Student: The target is the antitoxin HicB from Rhodanobacteraceae: MSTHRCDRYTELGPYIAWLNKINDGEYTIVVQIADHLPECADLPFETEEQALLAADVFAHQLQQSVRGAAVGQAGL

The starting binder is this antibody Fv: VH: EVQLVQSGAEVKKPGASVKVSCKASGYTFTSYIIHWVRQAPGQGLEWIGGILPDNGATVYRRKFQGRVTMTADTSTSTVYMELSSLRSEDTAVYYCAREDHSGALGVWGQGTLVTVSS VL: DVQVTQSPSSLSASVGDRVTITCRSSQSSQSSDGKDRLSWYLHKPGKAPQLLIYEASNRESGVPDRFSGSGSGTDFTLTISSLQPEDFATYYCMQLARFILTFGQGTKVEIK

This is the structural model for those sequences.
Amino acid sequence: MSTHRCDRYTELGPYIAWLNKINDGEYTIVVQIADHLPECADLPFETEEQALLAADVFAHQLQQSVRGAAVGQAGL
Amino acid sequence: EVQLVQSGAEVKKPGASVKVSCKASGYTFTSYIIHWVRQAPGQGLEWIGGILPDNGATVYRRKFQGRVTMTADTSTSTVYMELSSLRSEDTAVYYCAREDHSGALGVWGQGTLVTVSS
Amino acid sequence: DVQVTQSPSSLSASVGDRVTITCRSSQSSQSSDGKDRLSWYLHKPGKAPQLLIYEASNRESGVPDRFSGSGSGTDFTLTISSLQPEDFATYYCMQLARFILTFGQGTKVEIK
Repeated sequence: MSTHRCDRYTELGPYIAWLNKINDGEYTIVVQIADHLPECADLPFETEEQALLAADVFAHQLQQSVRGAAVGQAGL
Repeated sequence: EVQLVQSGAEVKKPGASVKVSCKASGYTFTSYIIHWVRQAPGQGLEWIGGILPDNGATVYRRKFQGRVTMTADTSTSTVYMELSSLRSEDTAVYYCAREDHSGALGVWGQGTLVTVSS
Repeated sequence: DVQVTQSPSSLSASVGDRVTITCRSSQSSQSSDGKDRLSWYLHKPGKAPQLLIYEASNRESGVPDRFSGSGSGTDFTLTISSLQPEDFATYYCMQLARFILTFGQGTKVEIK
């Protein structure tokens, strides 16, 4: 099992993916934006490439959520 | 007005593939994740996967991994879902839906009935 | 795997009744921004699902005020304060947790 840091971007900005190799053909992702707490994906991926593409989707979801909170649009 | 308009009903035989389209309008297409959700007869709503049109990145529910492919065409603001190796249990209404900033699905397509029968 | 369970699976009620549907998840719905990623949908035969409640308790625009949501973390409730004939439908909760969308199994509400 090994973990390494990938610095990545979405259209909404930079984020960090920690890619975990559990064994051959089994990868998991931890996604972190800015100084927020890391968020784990529940899905294992078969390849590093699949994992990192999914990390971009996860990061975009988190970045949208943080932007909504920051601009005061909560409850609208 | 934000809208998602889907392609028409399909009838397929077991083992075939189906490709359903979802054309988006009224918003910045590349900035929102589009999800696909289906409902088989007598069953509940089932999430299939989602796509971020910005870079084409996808996440699929494990059950569908290897049988589903989602793509986006930014020039036409259209998302596609292709499901291969169809079985009778894949008979369902397939919906596309946009993920709002809240993480909820606020805008839905009208649904596409896919019937798989011999 | 995230599991989301609704209760009851079905119910029958009269016009004017107060109806309560519960949704329980095996994982907290709370995101890193402190918001609960739990939403409620109405689904009528022949129509697309309709968003009723987002972020556990916020009513979507155009949704009648007899619909309300409450709860946090893993336990959530949809309440219809005075059931109307048009509320005959199946209701779903959905959780976005760990980047996965998980629907409850649905609650069919039948009007007597």

Where do they meet?

Tutor: Mainly along a target helix that includes Val57, Phe58 and Gln61. VH covers the helix and reaches target Glu11, while VL also meets an acidic target loop around Glu39 and Asp42. Antibody residues are marked VH or VL and numbered sequentially along each chain. All structures and outcomes here are computed predictions, plausible but untested by experiment.

Student: What happens with VH Ile33 to Trp?

Tutor: It ranks far worse than the start. The isoleucine, in CDR-H1, rests against target Val57 and Gln61. The variant has no reliable pose, so crowding by the larger ring is only an inference.

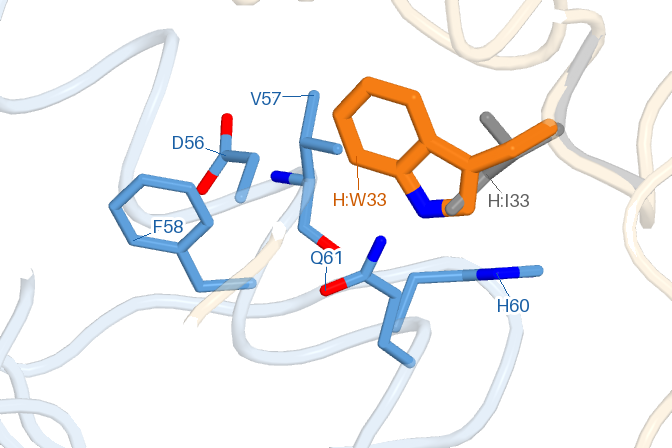
VH Ile33 to Trp, laid onto the starting pose near target Val57 and Gln61, with the old side chain gray, the new one orange and target residues blue. In every panel, a dashed line is a polar contact in that particular model; a bond that most other predictions lack is treated as absent in the text.

Student: What about VL Arg98 to Asn together with VL Phe99 to Trp?

Tutor: The pair comes out behind in the prediction. In CDR-L3, the arginine lies against target Asp42, and the phenylalanine sits between target Phe58 and the Glu39 to Ala41 stretch. Lost charge or added bulk could be responsible, but the new contacts are uncertain.

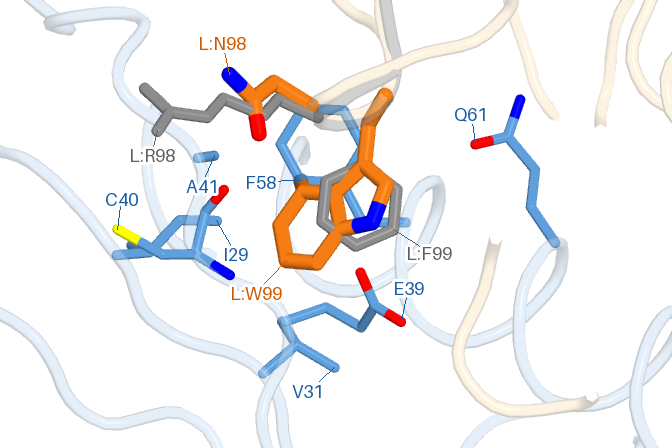
VL Arg98 to Asn and VL Phe99 to Trp, with target Glu39, Ala41 and Phe58.

Student: And VH Ile33 to Tyr?

Tutor: The calculation strongly disfavors it and cannot place the antibody confidently. With tryptophan faring similarly, the space beside target Val57 and Gln61 seems to suit a compact aliphatic group better than a ring.

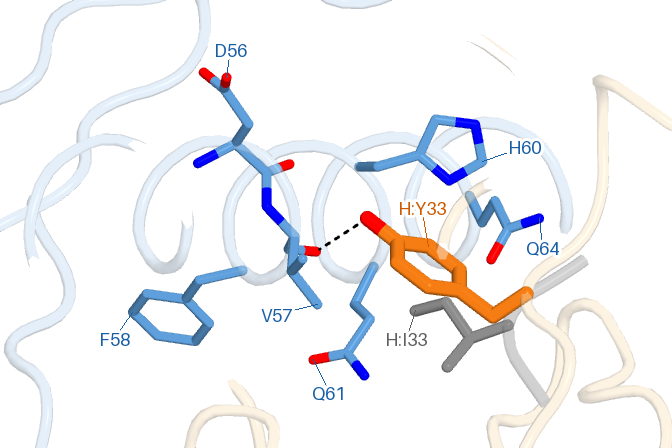
VH Ile33 to Tyr, with target Val57, His60 and Gln61.

Student: How does VH Thr30 to Lys do?

Tutor: It ranks about the same and is not kept. Both side chains only graze target Glu11, so the added positive charge apparently finds no useful partner.

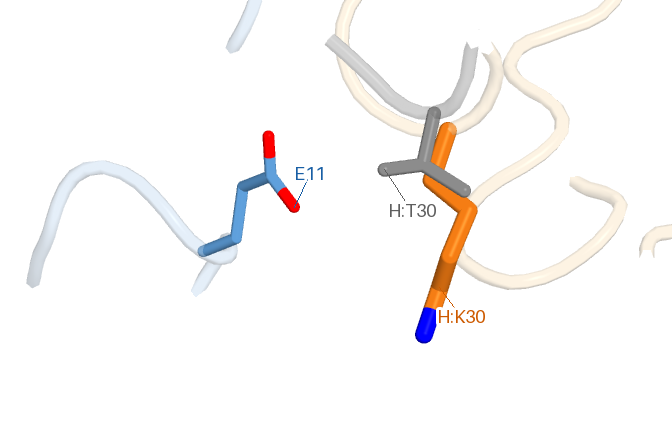
VH Thr30 to Lys, with target Glu11.

Student: Suppose the mutation is VL Ile100 to Tyr.

Tutor: That ranks worse. The isoleucine nestles against target Asp42 and Leu43. A longer, flatter side chain may fit that loop poorly, though there is no dependable pose to show it.

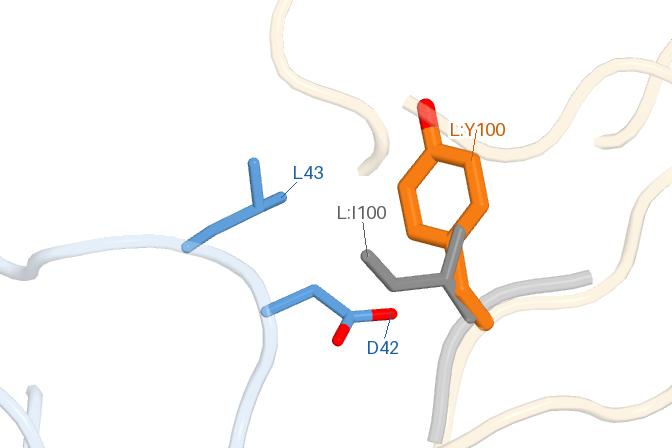
VL Ile100 to Tyr, with target Asp42 and Leu43.

Student: What does VH Ala57 to Trp do?

Tutor: It falls far behind in the prediction. The alanine's methyl group, in CDR-H2, touches target Leu53. The variant's placement is uncertain, but there is probably little room so close to the helix.

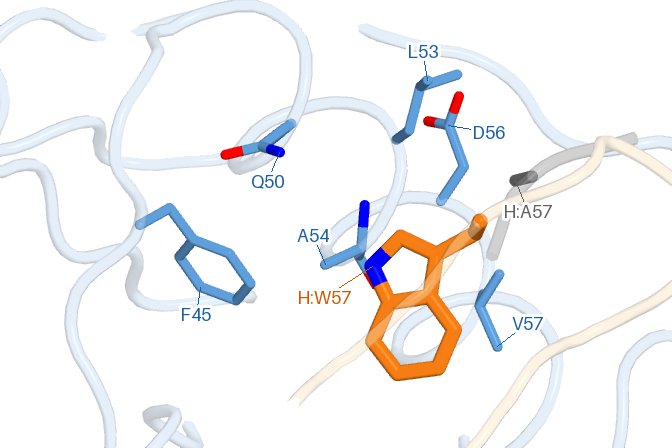
VH Ala57 to Trp, with target Leu53, Ala54 and Val57.

Student: And a step combining VH Ser31 to Gly with VH Thr58 to Ser?

Tutor: It roughly ties with the start, which remains the running best. Glycine gives up hydrogen bonds to target Glu11 and Gln64, while either residue at VH 58 only brushes target Ala54 and Val57. Those bonds seem to contribute little, perhaps because water can replace them.

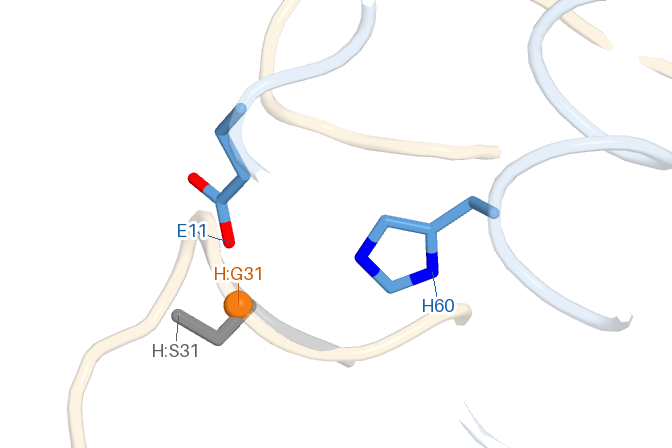
VH Ser31 to Gly, with target Glu11 and His60.

Student: What about VL Arg37 to Ala with VL Phe99 to Arg?

Tutor: Together they are predicted to diminish binding greatly, and no trustworthy pose emerges. One mutation removes the side chain that hydrogen bonds to target Ser65; the other puts a charge where a ring meets target Phe58. Either could be costly.

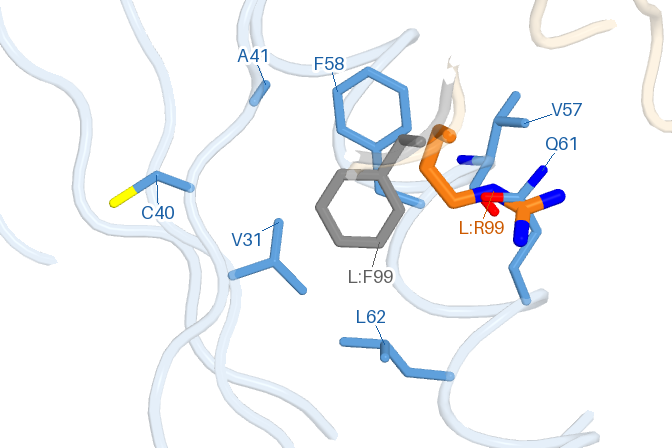
VL Phe99 to Arg, laid onto the starting pose near target Cys40, Ala41 and Phe58.

Student: How about VH Asp54 to Ser with VH His101 to Asp?

Tutor: This pair ranks better and becomes the running best. VH Asp54 holds a negative charge near target Glu11, and serine keeps the contact without that likely repulsion. In CDR-H3, VH Asp101 retains the histidine's contact with target Gln64, reaches Gly68 and forms a salt bridge with Arg67.

The pose also shifts. VH Glu99 and the backbone of VH Asp100 gain hydrogen bonds to target Gln64, while VH Val59 leaves target Phe58. Neither mutation can take sole credit.

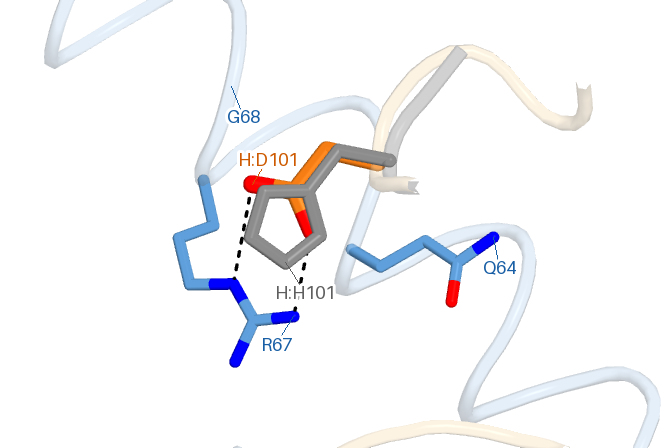
VH His101 to Asp, with target Gln64, Arg67 and Gly68.

Student: From there, what does VH Asn55 to Gln do?

Tutor: The calculation disfavors it. Asparagine hydrogen bonds to target Asp56, whereas the longer glutamine merely leans on that residue and bonds to the backbone of target Tyr9. The CDR-H3 hydrogen bonds to target Gln64 also disappear, suggesting that the extra reach disturbs the wider fit.

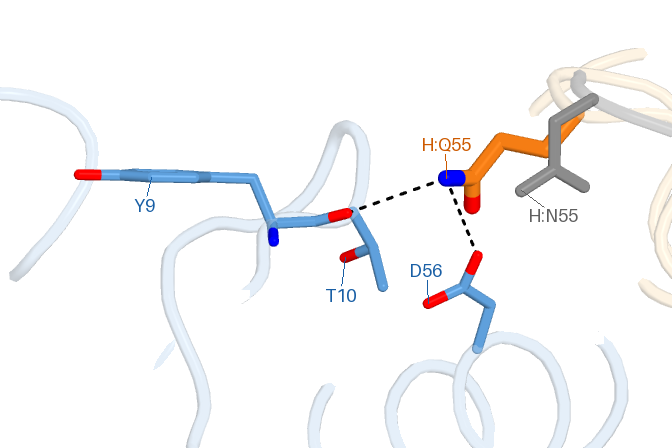
VH Asn55 to Gln, with target Tyr9 and Asp56.

Student: And VH Asp101 to Thr?

Tutor: The ranking hardly moves, so aspartate stays. Threonine still touches target Gln64 but loses Gly68 and the salt bridge to Arg67. That bridge therefore looks dispensable, although new contacts, such as VH Arg62 against target Pro44, may compensate.

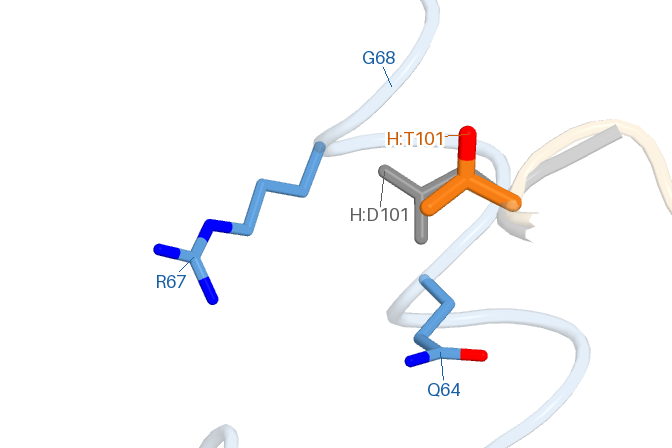
VH Asp101 to Thr, with target Gln64, Arg67 and Gly68.

Student: What about VH Ala57 to Val?

Tutor: It ranks far worse, with no reliable pose. Valine is only modestly larger than alanine, yet it suffers as tryptophan does. The spot beside target Leu53 appears too tight even for a small branch.

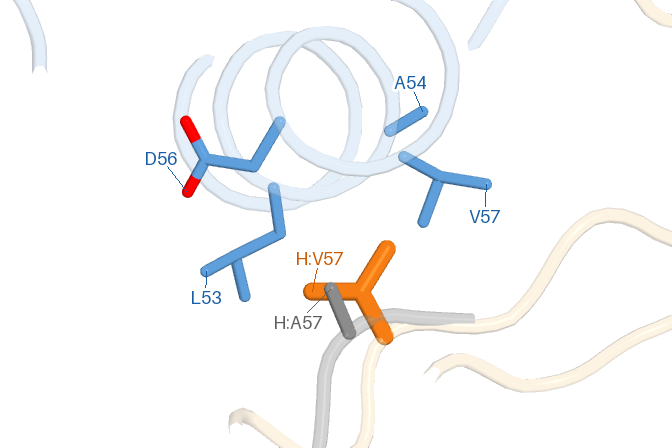
VH Ala57 to Val, with target Leu53, Ala54 and Asp56.

Student: How does VL Ser32 to Arg fare?

Tutor: It is predicted to boost binding and joins the running best. The serine, in CDR-L1, hydrogen bonds to target Glu39; arginine loses that bonding but still lies against the glutamate. Elsewhere, VH Val59 regains target Phe58, and VL Phe99 trades target Phe45 and Ala54 for Leu62. A positive charge plausibly suits this acidic loop, though no salt bridge to Glu39 appears.

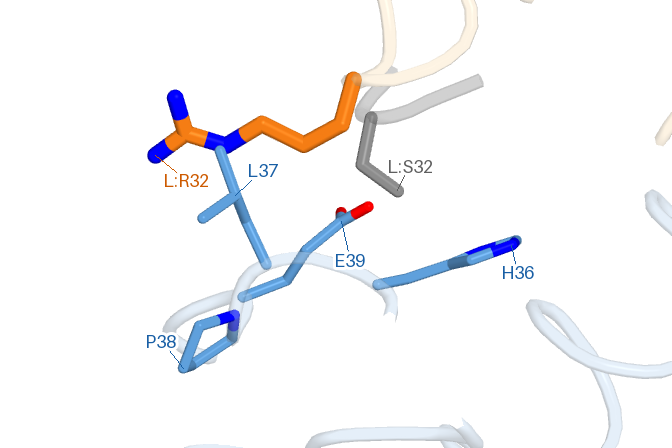
VL Ser32 to Arg, with target Leu37, Pro38 and Glu39.

Student: And VH Asp100 to Asn with VL Arg98 to Pro?

Tutor: That step comes out behind in the prediction. VH Asn100 loses the backbone hydrogen bond to target Gln64, and VL Pro98 exchanges a salt bridge with target Asp42 for contact with Ala41. The bridge from VH Asp101 to target Arg67 goes too. These polar losses may explain the drop, but the mutations' shares cannot be separated.

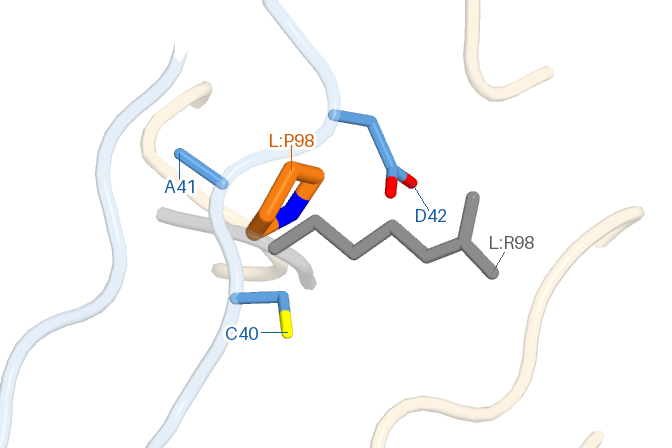
VL Arg98 to Pro, with target Cys40, Ala41 and Asp42.

Student: What happens with VH Leu52 to Pro?

Tutor: It ranks worse. Leucine spans target Asp56, Val57 and His60, while the shorter proline misses Asp56. Contacts also rearrange nearby, with VH Ile33 losing target Val57, so proline's constrained backbone may alter how the loops sit.

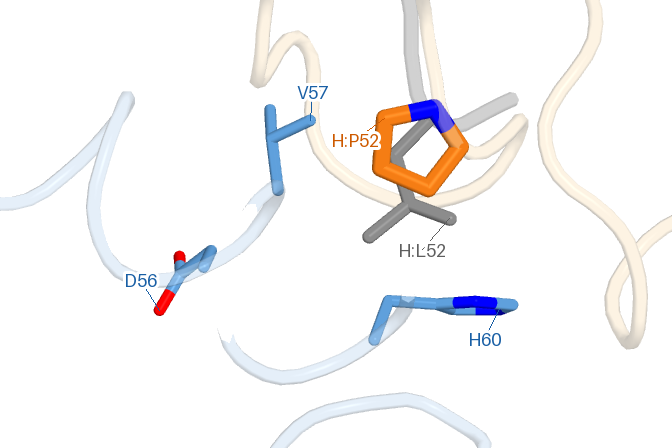
VH Leu52 to Pro, with target Asp56, Val57 and His60.

Student: And VL Phe99 to Tyr?

Tutor: It comes out about level and is not carried forward. Tyrosine keeps target Phe58, gives up Glu39 to Ala41 and Leu62, and gains Phe45 and a backbone hydrogen bond to Gln61. The gains and losses seem to cancel.

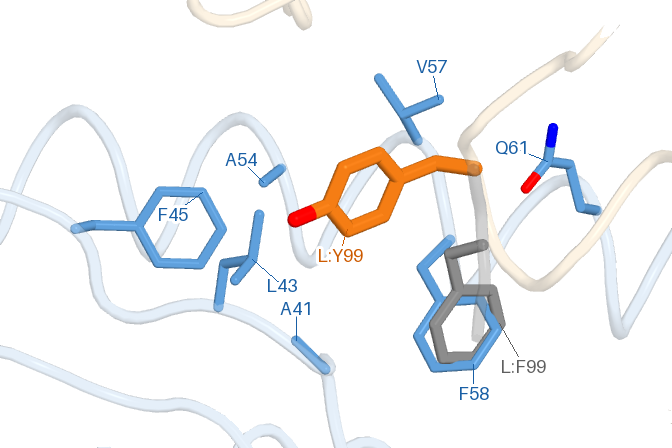
VL Phe99 to Tyr, with target Phe45, Phe58 and Gln61.

Student: What about VH Ser31 to Tyr?

Tutor: This is predicted to diminish binding. In the running best, the serine makes backbone hydrogen bonds to target His60 and Arg67. Tyrosine keeps only the former, and VH Asp101 loses target Gly68. Since glycine is tolerated in the earlier pair, bulk is a likely cause.

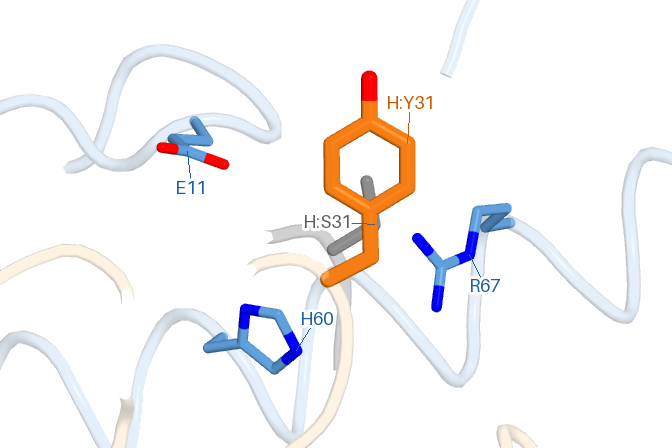
VH Ser31 to Tyr, with target Glu11, His60 and Arg67.

Student: How does VL Phe99 to Pro do?

Tutor: The calculation favors it, making it the running best. Proline gives up target Glu39 to Ala41 and Leu62, and sits against Val57 and Phe58. Its neighbor VL Arg98 moves from target Asp42 onto Phe58 and Gln61. Proline may shape CDR-L3 to fit the helix, outweighing the loss of the aromatic ring.

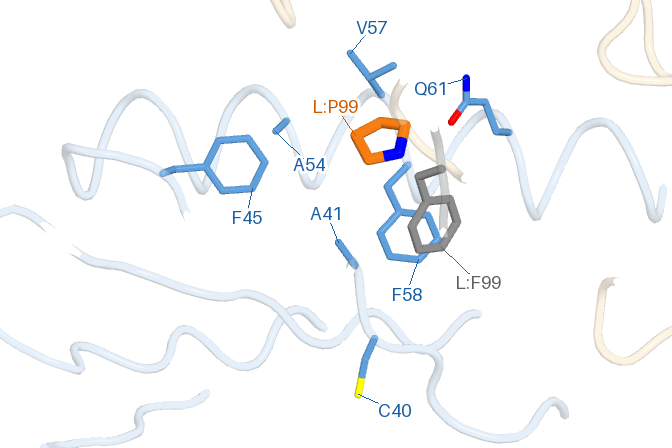
VL Phe99 to Pro, with target Val57, Phe58 and Gln61.

Student: Which design is best overall?

Tutor: The one carrying VH Asp54 to Ser, VH His101 to Asp, VL Ser32 to Arg and VL Phe99 to Pro. It ranks far better than the start, and its interface is predicted with confidence. Its sequence is: VH: EVQLVQSGAEVKKPGASVKVSCKASGYTFTSYIIHWVRQAPGQGLEWIGGILPSNGATVYRRKFQGRVTMTADTSTSTVYMELSSLRSEDTAVYYCAREDDSGALGVWGQGTLVTVSS VL: DVQVTQSPSSLSASVGDRVTITCRSSQSSQSRDGKDRLSWYLHKPGKAPQLLIYEASNRESGVPDRFSGSGSGTDFTLTISSLQPEDFATYYCMQLARPILTFGQGTKVEIK

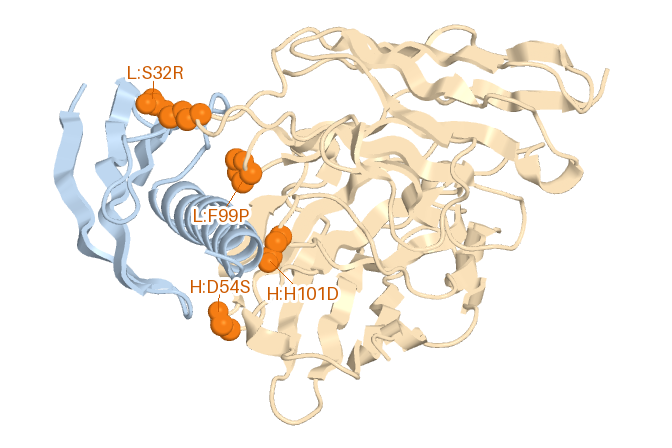
The final complex, with the target pale blue, the binder pale orange and side chains that differ from the start as orange spheres.

Student: So what does this target want from a binder?

Tutor: The predictions favor compact nonpolar side chains along its helix: VH Ile33 against target His60 and Gln61, VH Leu52 against Asp56 and His60, VH Ala57 against Leu53, VH Val59 against Ala54 and Val57, and VL Pro99 against Val57 and Phe58. VL Arg98 also lies along the helix, and VL Ile100 covers target Leu43 nearby.

Around that core, they favor polar groups of suitable length and charge. VH Asn55 hydrogen bonds to target Asp56, and VH Glu99 to target Gln61 and Gln64, while positive VL Arg32 faces the acidic loop. Neutral VH Ser54 beside target Glu11 is favored in combination with VH Asp101, where threonine does about as well.

They disfavor large rings at VH 31, VH 33 and VL 100, growth beyond alanine at VH 57, a longer amide at VH 55 and proline at VH 52. Replacing VL Arg37 or VL Arg98, or putting a charge at VL 99, also looks risky, though that evidence comes only from paired mutations.